Student: The target is the Defective in cullin neddylation protein from Neocallimastigaceae.

Target sequence: MDALQMGYFEYDEWLKGMKKMGTDSLDKLKQKLPELGNYLQDPVFFKNLYKYSYNFAKIDNQKYIDLEVAIGLWNILLNEENCPIIHSFIEFLNVKQSVKVINKDQWSNFLEFSHNIPSDLNTYDDAGAWPVLFDEYILYLKERQQQ

Starting antibody Fv, with each chain numbered sequentially: VH: DVQLQESGPSLVKPSQTLSLTCSVTGDTKSSNTWSWIRKFPGNRLEYMGYVTNNGNSNYNPSLKSRISITRDTSKNQYYLDLNSVTTEDTATYYCANGNFAYWGQGTLVTVSA VL: DIVLTQSPATLSVTPGNSVSLSCRASQSVEHYLHWYQQKSHESPRLLIKYASRLESGIPSRFRGRGRGTRFRLSINSVETEDFGMYFCQQRGTLTKTFGGGTKLEIK

The predicted pose of the binder on its target:
Amino acid sequence: MDALQMGYFEYDEWLKGMKKMGTDSLDKLKQKLPELGNYLQDPVFFKNLYKYSYNFAKIDNQKYIDLEVAIGLWNILLNEENCPIIHSFIEFLNVKQSVKVINKDQWSNFLEFSHNIPSDLNTYDDAGAWPVLFDEYILYLKERQQQ
Amino acid sequence: DVQLQESGPSLVKPSQTLSLTCSVTGDTKSSNTWSWIRKFPGNRLEYMGYVTNNGNSNYNPSLKSRISITRDTSKNQYYLDLNSVTTEDTATYYCANGNFAYWGQGTLVTVSA
Amino acid sequence: DIVLTQSPATLSVTPGNSVSLSCRASQSVEHYLHWYQQKSHESPRLLIKYASRLESGIPSRFRGRGRGTRFRLSINSVETEDFGMYFCQQRGTLTKTFGGGTKLEIK
């Protein structure tokens, strides 16, 4: 696995190895992530890994992943450096319980949403292209600010 | 919140190694990556490199033969060594966390005979 | 390495007027472009994350826009505390780079 630190073409080989392990092996993902070393600090590489990771949790006969599984995968992949709102968003999901599953659109858009959320929540455009779940998160944050 | 503070010599002779320490206090577990940045006379900023808590490092290619960034996570200290310095390495040196939200106050290092 | 070209190098403005500072990347950095202010004898201060996200505590007169290779920082109705250096930084690659800076000074 030291080859994964040498160039971007080794990433394709890492992906092939992950694909061989199957789509539901979160424990294997957690064990293999450190092997990527400095690639995890490359935001384009990480974004692609993040989007692909939904496939590790998806069961073939389901269109969605269960909320508990999605939270587990978020905790493996995300932290305050790469996703400043991750703890707050997970809190929102657990408190409101407005969804029981996470679909691919919600998963794939979450990281970019976390980078684009405005500091002044009153400027958030709830008519935009984000999934409705994220509008609900913004409302949750506004309610907490007023307490 | 995280507080960072640079320490080390303010004067280094040419050809010697510049060694600086970044000491971090506060919520140190909120960051995994620790970076060094320098500002030259004339206000040009240069990213130097980083070290992660588990010891992975990456360096600006312009410095890679001369730079080492290491850590001692038990002390929350992160170290910069820059070898074979010249007067062109005179700069203010900063450490920062991985998302660059928290910076040290900077330390001026002058390289002079 | 990705080169960031900031223009203009110096911008003179009367307080109360609005300004726009440019940052151009040599290749796409998507939205991984950040803006900093640095006043004399101070550390850099993060203003804008991810091209357009205003950092907590930064006045709303600051606004970032752009994606890919072309980015702008706007300051609506410049105040006297806004004078100083402004830097863009890309974080779209492993080696982060800064632009050369724009000095905002009183006219």
């Amino acid at each position: 696995m030291d080859a994964l630190q040498m160039g971007y073409f080794e990433y394709d080989e890492w992906l092939k190895g992950m694909k061989k392990m199957g789509t539901d092996s979160l424990d294997k993902l957690k064990q293999k992530l450190p092997e990527l070393g400095n690639y995890l600090q490359d935001p384009v590489f990480f974004k692609n890994l993040y989007k692909y990771s939904y496939n590790f949790a998806k069961i073939d006969n389901q269109k969605y992943i269960d909320l508990e599984v999605a939270i587990g995968l978020w905790n493996i992949l995300l932290n305050e450096e790469n996703c400043p709102i991750i703890h707050s968003f997970i809190e929102f999901l657990n408190v409101k319980q407005s969804v029981k599953v996470i679909n691919k659109d919600q998963w794939s858009n979450f990281l970019e949403f976390s980078h684009n959320i405005p500091s002044d929540l009153n400027t958030y455009d709830d008519a935009g292209a984000w999934p409705v779940l994220f509008d609900e998160y913004i409302l949750y944050l506004k309610e907490r600010q007023q307490q | 919140d995280v507080q960072l503070q640079e320490s080390g010599p303010s004067l280094v002779k040419p050809s010697q190694t510049l060694s600086l320490t970044c000491s971090v206090t506060g919520d140190t577990k909120s960051s995994n990556t620790w970076s060094w940045i320098r500002k030259f006379p004339g206000n040009r900023l240069e990213y130097m490199g980083y070290v992660t808590n588990n010891g992975n490092s990456n360096y600006n290619p312009s410095l890679k033969s001369r730079i080492s960034i290491t850590r001692d996570t038990s002390k929350n200290q992160y170290y910069l060594d820059l070898n074979s310095v010249t007067t062109e390495d005179t700069a203010t040196y900063y450490c920062a966390n991985g998302n660059f939200a928290y910076w040290g106050q900077g330390t001026l290092v002058t390289v002079s005979a | 390495d990705i080169v960031l070209t900031q223009s203009p190098a110096t911008l003179s403005v009367t307080p109360g007027n609005s300004v726009s500072l440019s940052c151009r990347a040599s290749q796409s950095v998507e939205h991984y472009l950040h803006w900093y202010q640095q006043k004399s004898h101070e550390s850099p201060r993060l203003l804008i994350k991810y091209a357009s996200r205003l950092e907590s505590g930064i006045p709303s007169r600051f606004r970032g826009r752009g994606r890919g290779t072309r980015f702008r920082l706007s300051i609506n109705s410049v105040e006297t505390e806004d004078f100083g250096m402004y830097f863009c930084q890309q974080r779209g690659t492993l080696t982060k780079t800064f632009g050369g800076g724009t000095k905002l000074e009183i006219k």

Every structure and binding outcome here comes from computation, not measurement.

The first trial makes VH Asn32→Gly and VL Tyr32→Ser. What happens?

Tutor: The variant is predicted to bind much more weakly than its parent, the starting design. VH Asn32 has a backbone hydrogen bond to target Glu81, and VL Tyr32 rests against target Pro43. Glycine may loosen its loop and serine offers less surface, but the variant has no reliable pose to confirm either idea.

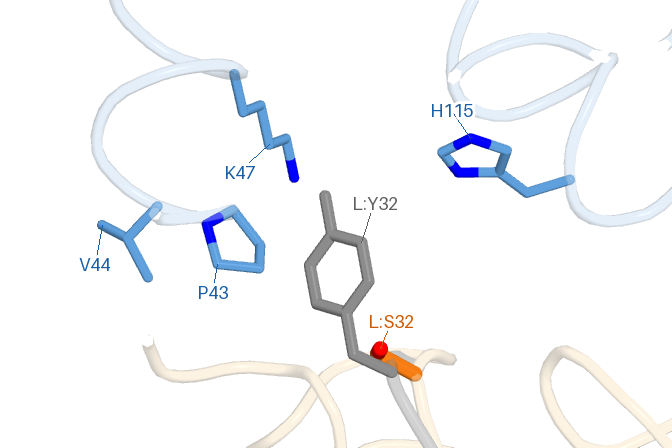
VL Tyr32→Ser, with the old side chain gray, the new one orange, and target Pro43, Val44, Lys47 and His115 blue. Throughout, dashed lines are the polar contacts of just the one model drawn; the discussion ignores those that don't recur across predictions.

Student: What about VH Thr33→Glu with VL Tyr50→Trp and Leu94→Ser?

Tutor: They are predicted to weaken binding greatly. VH Thr33 in CDR-H1 hydrogen-bonds to target Gln41 and Glu81, so a glutamate could meet charge repulsion. The VL mutations may also disturb packing, Tyr50's against target His115 and Leu94's against Gln41 and Asp42. The new contacts are uncertain.

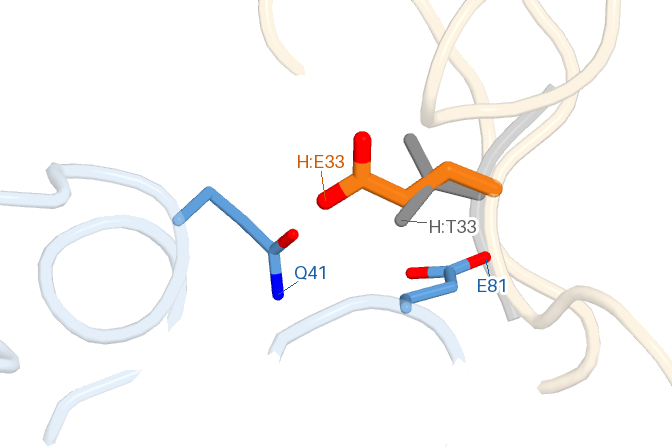
VH Thr33→Glu overlaid on the parent's pose, near target Gln41 and Glu81.

Student: How do VH Ser31→Ala and VL Glu55→Ala fare?

Tutor: This pair is predicted to bind more weakly. The original residues only graze target Glu81 and Ser119, respectively, and the variant cannot be placed reliably, so the contacts don't explain the loss.

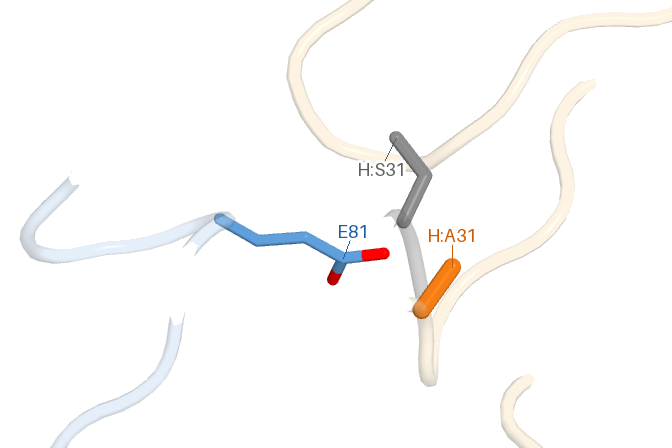
VH Ser31→Ala beside target Glu81.

Student: Next come VH Ser57→Tyr, VL Tyr32→Arg and VL Ser52→Asn.

Tutor: Much weaker binding is predicted, with no clear pose. In the parent, VH Ser57 has a backbone hydrogen bond to target Asn38, and VL Ser52 brushes target Asn116. Tyrosine might crowd the former site, while arginine at VL 32 may cover target Pro43 less well than a flat ring.

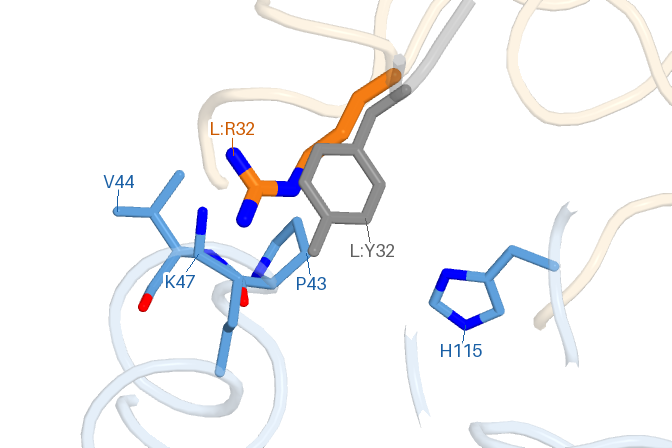
VL Tyr32→Arg overlaid on the parent's pose, near target Pro43, Val44, Lys47 and His115.

Student: And VH Tyr50→Trp with VL Arg53→Tyr?

Tutor: That variant is predicted to bind far more weakly. VH Tyr50 hydrogen-bonds to target Asn38 and lies against Gln41, while VL Arg53 bonds to the target backbone at Ser114 and Ile117. Both replacements change the shape and the donor groups, which plausibly disrupts those bonds, though their placement is unknown.

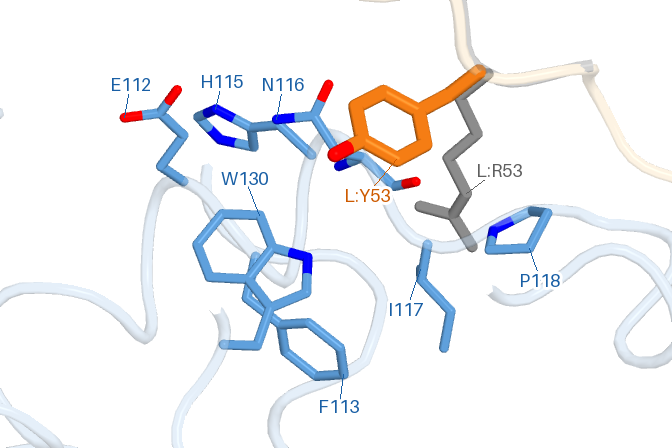
VL Arg53→Tyr superposed on the parent's pose, near target His115, Asn116 and Ile117.

Student: What comes of VH Ser57→Lys, VL Glu30→Tyr and VL Leu54→Ser?

Tutor: Together they are predicted to weaken binding sharply. Tyrosine cannot keep VL Glu30's salt bridge to target Lys47. VH Ser57 and VL Leu54 make backbone hydrogen bonds to target Asn38 and Ser119. Such bonds can survive substitution, but there is no dependable pose to check.

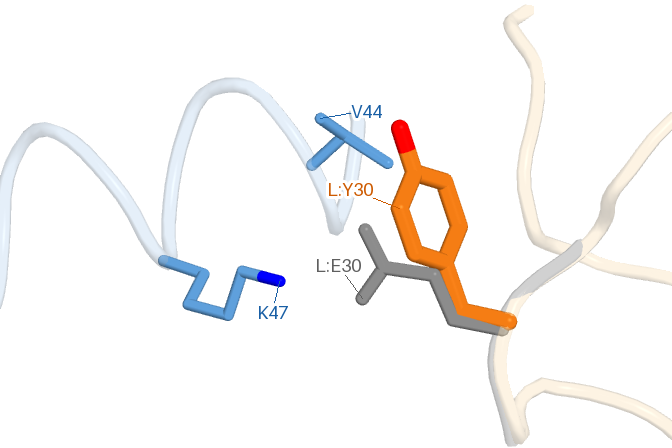
VL Glu30→Tyr overlaid on the parent's pose, beside target Val44 and Lys47.

Student: What about VH Ser31→Ile with VL Arg53→Lys?

Tutor: The prediction is much weaker binding, and the pose is unresolved. Lysine keeps the charge but lacks arginine's broad, flat set of donors, which may suit the target backbone at Ser114 and Ile117. Isoleucine could also be responsible, putting a nonpolar branch near target Glu81.

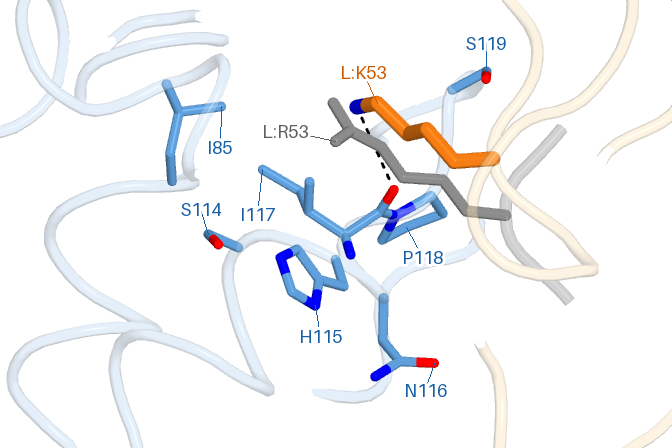
VL Arg53→Lys with target Ser114, His115, Ile117 and their neighbours.

Student: The next trial combines VH Ser31→Leu, VH Asn58→Thr and VL Tyr50→Phe.

Tutor: It is predicted to bind far more weakly. In the parent, the VH residues lightly touch target Glu81 and Asn38, and VL Tyr50 leans on target His115. Leucine and phenylalanine each remove a hydroxyl near polar target groups, a possible cost that no reliable structure confirms.

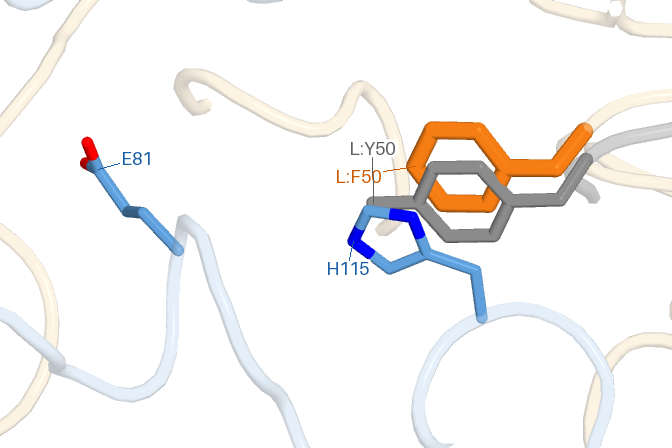
VL Tyr50→Phe superposed on the parent's pose, with target Glu81 and His115.

Student: How about VH Thr52→Phe, VH Ser57→Thr and VL Gly92→Tyr?

Tutor: These are predicted to weaken binding greatly. VH Thr52 sits against target Gln41, VH Ser57 bonds to Asn38, and VL Gly92 skims target Asp42, Pro43 and Val44. Every replacement is larger, so crowding is plausible, although the new arrangement is uncertain.

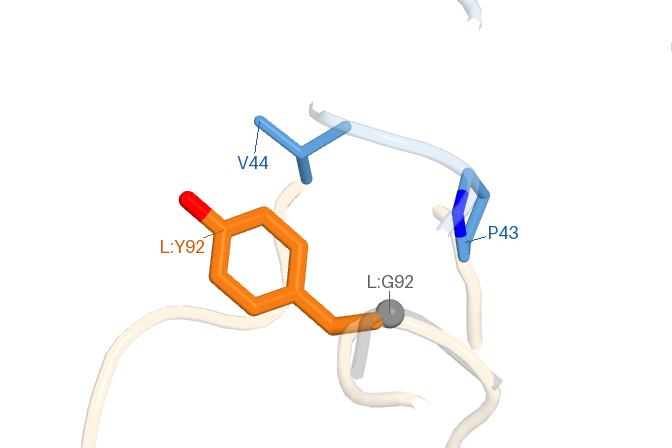
VL Gly92→Tyr overlaid on the parent's pose, beside target Pro43 and Val44.

Student: What do VL Ser52→Ala and Thr95→Asn do?

Tutor: They are predicted to strengthen binding, and this variant becomes the parent. VL 52 in CDR-L2 loses its faint contact with target Asn116, and VL 95 in CDR-L3 has no lasting target contact before or after. The contacts don't account for the gain.

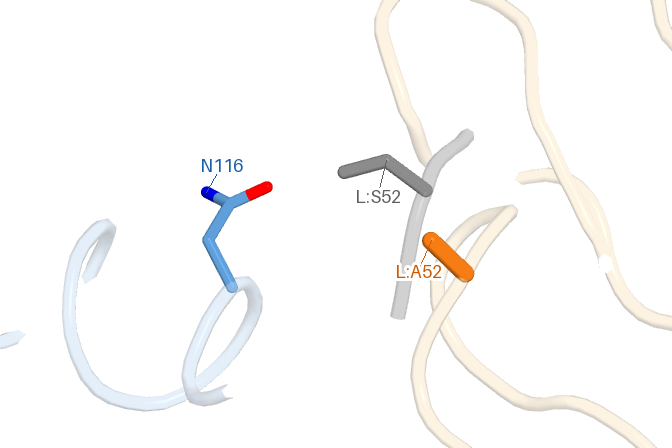
VL Ser52→Ala near target Asn116.

Student: On that parent, what about VH Tyr50→Phe, VL Tyr32→Leu and VL Leu54→Met?

Tutor: Binding is predicted to be much weaker, with no settled pose. Phenylalanine lacks the hydroxyl that probably bonds to target Asn38, and leucine removes the ring against target Pro43. Methionine might also shift the backbone bond to target Ser119. Their effects can't be separated.

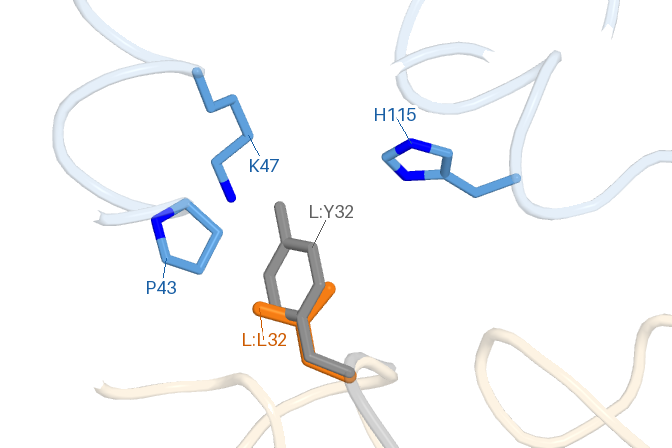
VL Tyr32→Leu superposed on the parent's pose, near target Pro43, Lys47 and His115.

Student: And VH Asn32→Arg with VH Asn58→Tyr?

Tutor: This variant is predicted to bind more tightly, so both mutations carry forward. VH Arg32 keeps the backbone hydrogen bond to target Glu81 and adds packing against Asn79. VH Tyr58 only grazes target Asn38, as asparagine did. Reaching Asn79 may help, but neither mutation is tested alone.

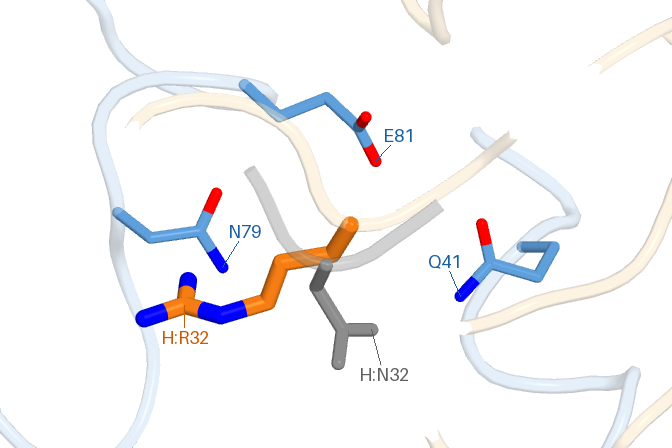
VH Asn32→Arg with target Gln41, Asn79 and Glu81.

Student: What happens with VL Arg53→Phe and Leu94→His?

Tutor: The pair is predicted to weaken binding severely. Phenylalanine's side chain cannot replace arginine's hydrogen bonds to the target backbone. Histidine may also fit less well than leucine against target Gln41 and Asp42, though its contacts cannot be assigned.

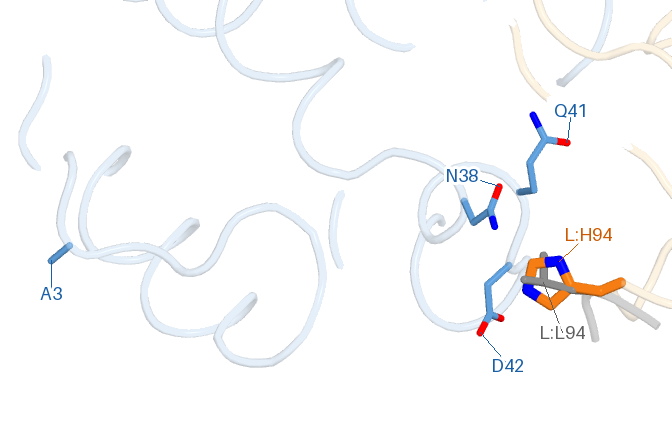
VL Leu94→His near target Asn38, Gln41 and Asp42.

Student: Next are VH Arg32→Ser, VH Thr52→Asn and VL Gly92→Leu.

Tutor: Tighter binding is predicted, making this the new parent. VH Ser32 hydrogen-bonds to target Asn79, where arginine only packed, and keeps the backbone bond to Glu81. VH Asn52 likewise trades packing for a hydrogen bond to target Gln41. VL Leu92, like glycine, just skims target Asp42 to Val44.

Elsewhere, VH Asn54 now meets target Pro34, and VL Tyr50 meets target Pro84. VH Thr33 goes from bonding with target Gln41 to packing against it, and VL Arg53 loses its bond to target Ser114. Small polar groups seem well matched to the target's amides, but the gain belongs to the whole set.

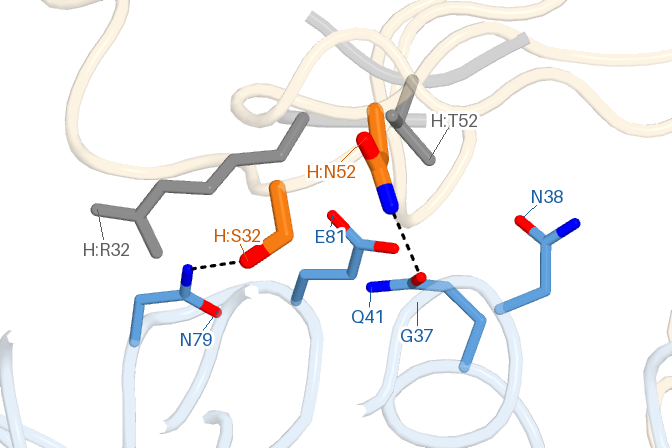
VH Arg32→Ser and Thr52→Asn with target Asn38, Gln41, Asn79 and Glu81.

Student: How do VH Ser32→Tyr, VL His31→Ser and VL Tyr32→Met compare?

Tutor: That variant is predicted to bind much more weakly. VH Tyr32 lies against target Gln41 and Glu81 and keeps the backbone bond, but loses the hydrogen bond to Asn79. VL Ser31 gives up histidine's bond and packing with target His115, while VL Met32 still covers target Pro43. VL Tyr50 also leaves target Pro84, and VH Asp27 approaches the like-charged target Glu80. These costs apparently outweigh extra packing by VH Thr33 and VL Leu92.

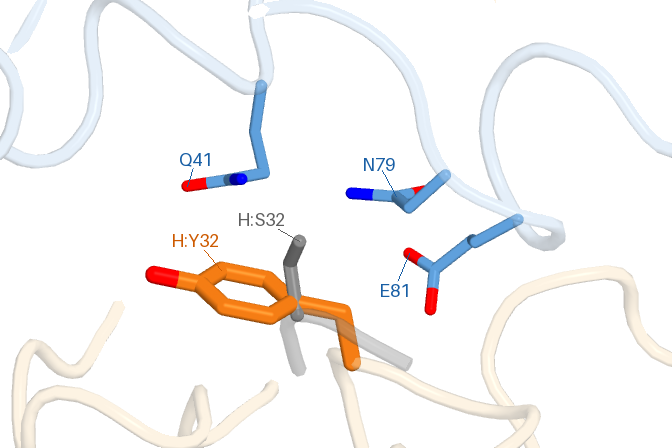
VH Ser32→Tyr with target Gln41, Asn79 and Glu81.

Student: What about VL Tyr50→Lys and Arg53→Gln, both in CDR-L2?

Tutor: They are predicted to weaken binding greatly. In the parent, VL Tyr50 contacts target Pro84 and His115, hydrogen-bonding to the latter, and VL Arg53 lies along target Ile117 and bonds to its backbone. No trustworthy pose emerges, but losing the ring and arginine's reach could undo this patch.

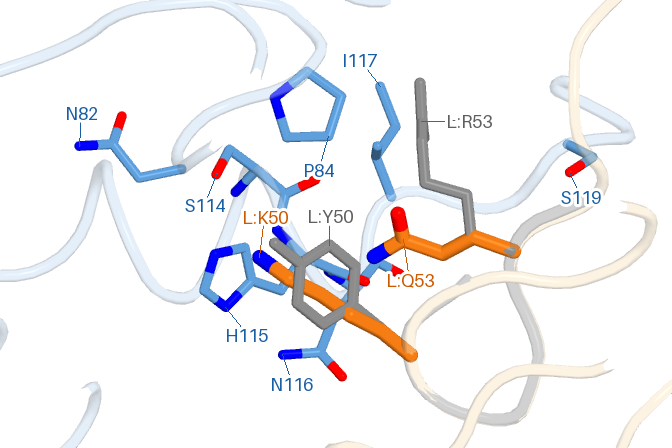
VL Tyr50→Lys and Arg53→Gln overlaid on the parent's pose, near target Pro84, His115 and Ile117.

Student: And VL Glu30→Ser with VL Arg91→His?

Tutor: Weaker binding is predicted, so the parent stays. VL Glu30 by now only brushes target Lys47, and serine loses even that. VL 91 grazes target Pro43 either way. VH Asp27 again nears target Glu80, so charge effects may contribute, but these contacts are thin evidence.

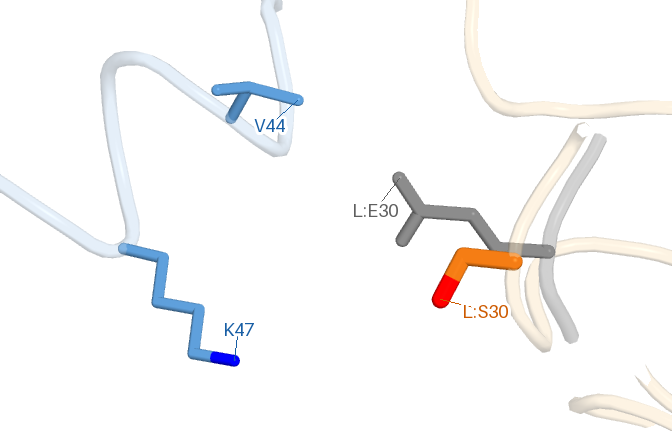
VL Glu30→Ser beside target Val44 and Lys47.

Student: Which design comes out best overall?

Tutor: The one carrying VH Asn32→Ser, Thr52→Asn and Asn58→Tyr with VL Ser52→Ala, Gly92→Leu and Thr95→Asn. It is predicted to bind far more tightly than the start, though its modelled interface is only moderately certain.

Final sequence: VH: DVQLQESGPSLVKPSQTLSLTCSVTGDTKSSSTWSWIRKFPGNRLEYMGYVNNNGNSYYNPSLKSRISITRDTSKNQYYLDLNSVTTEDTATYYCANGNFAYWGQGTLVTVSA VL: DIVLTQSPATLSVTPGNSVSLSCRASQSVEHYLHWYQQKSHESPRLLIKYAARLESGIPSRFRGRGRGTRFRLSINSVETEDFGMYFCQQRLTLNKTFGGGTKLEIK

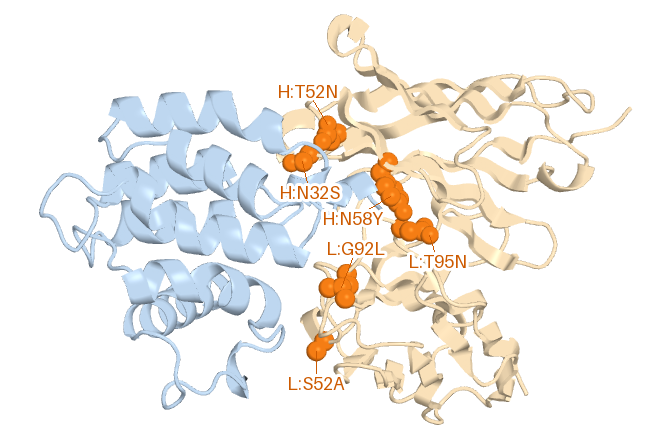
The final complex, with the target pale blue, the binder pale orange, and side chains that differ from the start as orange spheres.

Student: So what does this target want from a binder?

Tutor: On VH, the predictions favor compact hydrogen-bonding side chains: Ser32 for target Asn79, Thr33 for Glu81 and Asn52 for Gln41. They also favor keeping VH Tyr50, which both bonds to and rests against target Asn38. Backbone hydrogen bonds tie VH 30, 32 and 33 to target Glu81, VH 57 to Asn38, and VL 54 to Ser119.

On VL, they favor rings that can also hydrogen-bond, His31 and Tyr50, around target His115. Alongside these belong aromatic VL Tyr32 against target Pro43, the long donor VL Arg53 at the backbone of target Ile117, and nonpolar VL Leu94 against target Gln41 and Asp42.

They argue against replacing VL Arg53, even with lysine, or the tyrosines at VH 50, VL 32 and VL 50. Nonpolar residues at VH 31 and acidic groups near target Glu80 and Glu81 also look unfavorable. Every trial changes several residues, so each single-position preference remains an inference.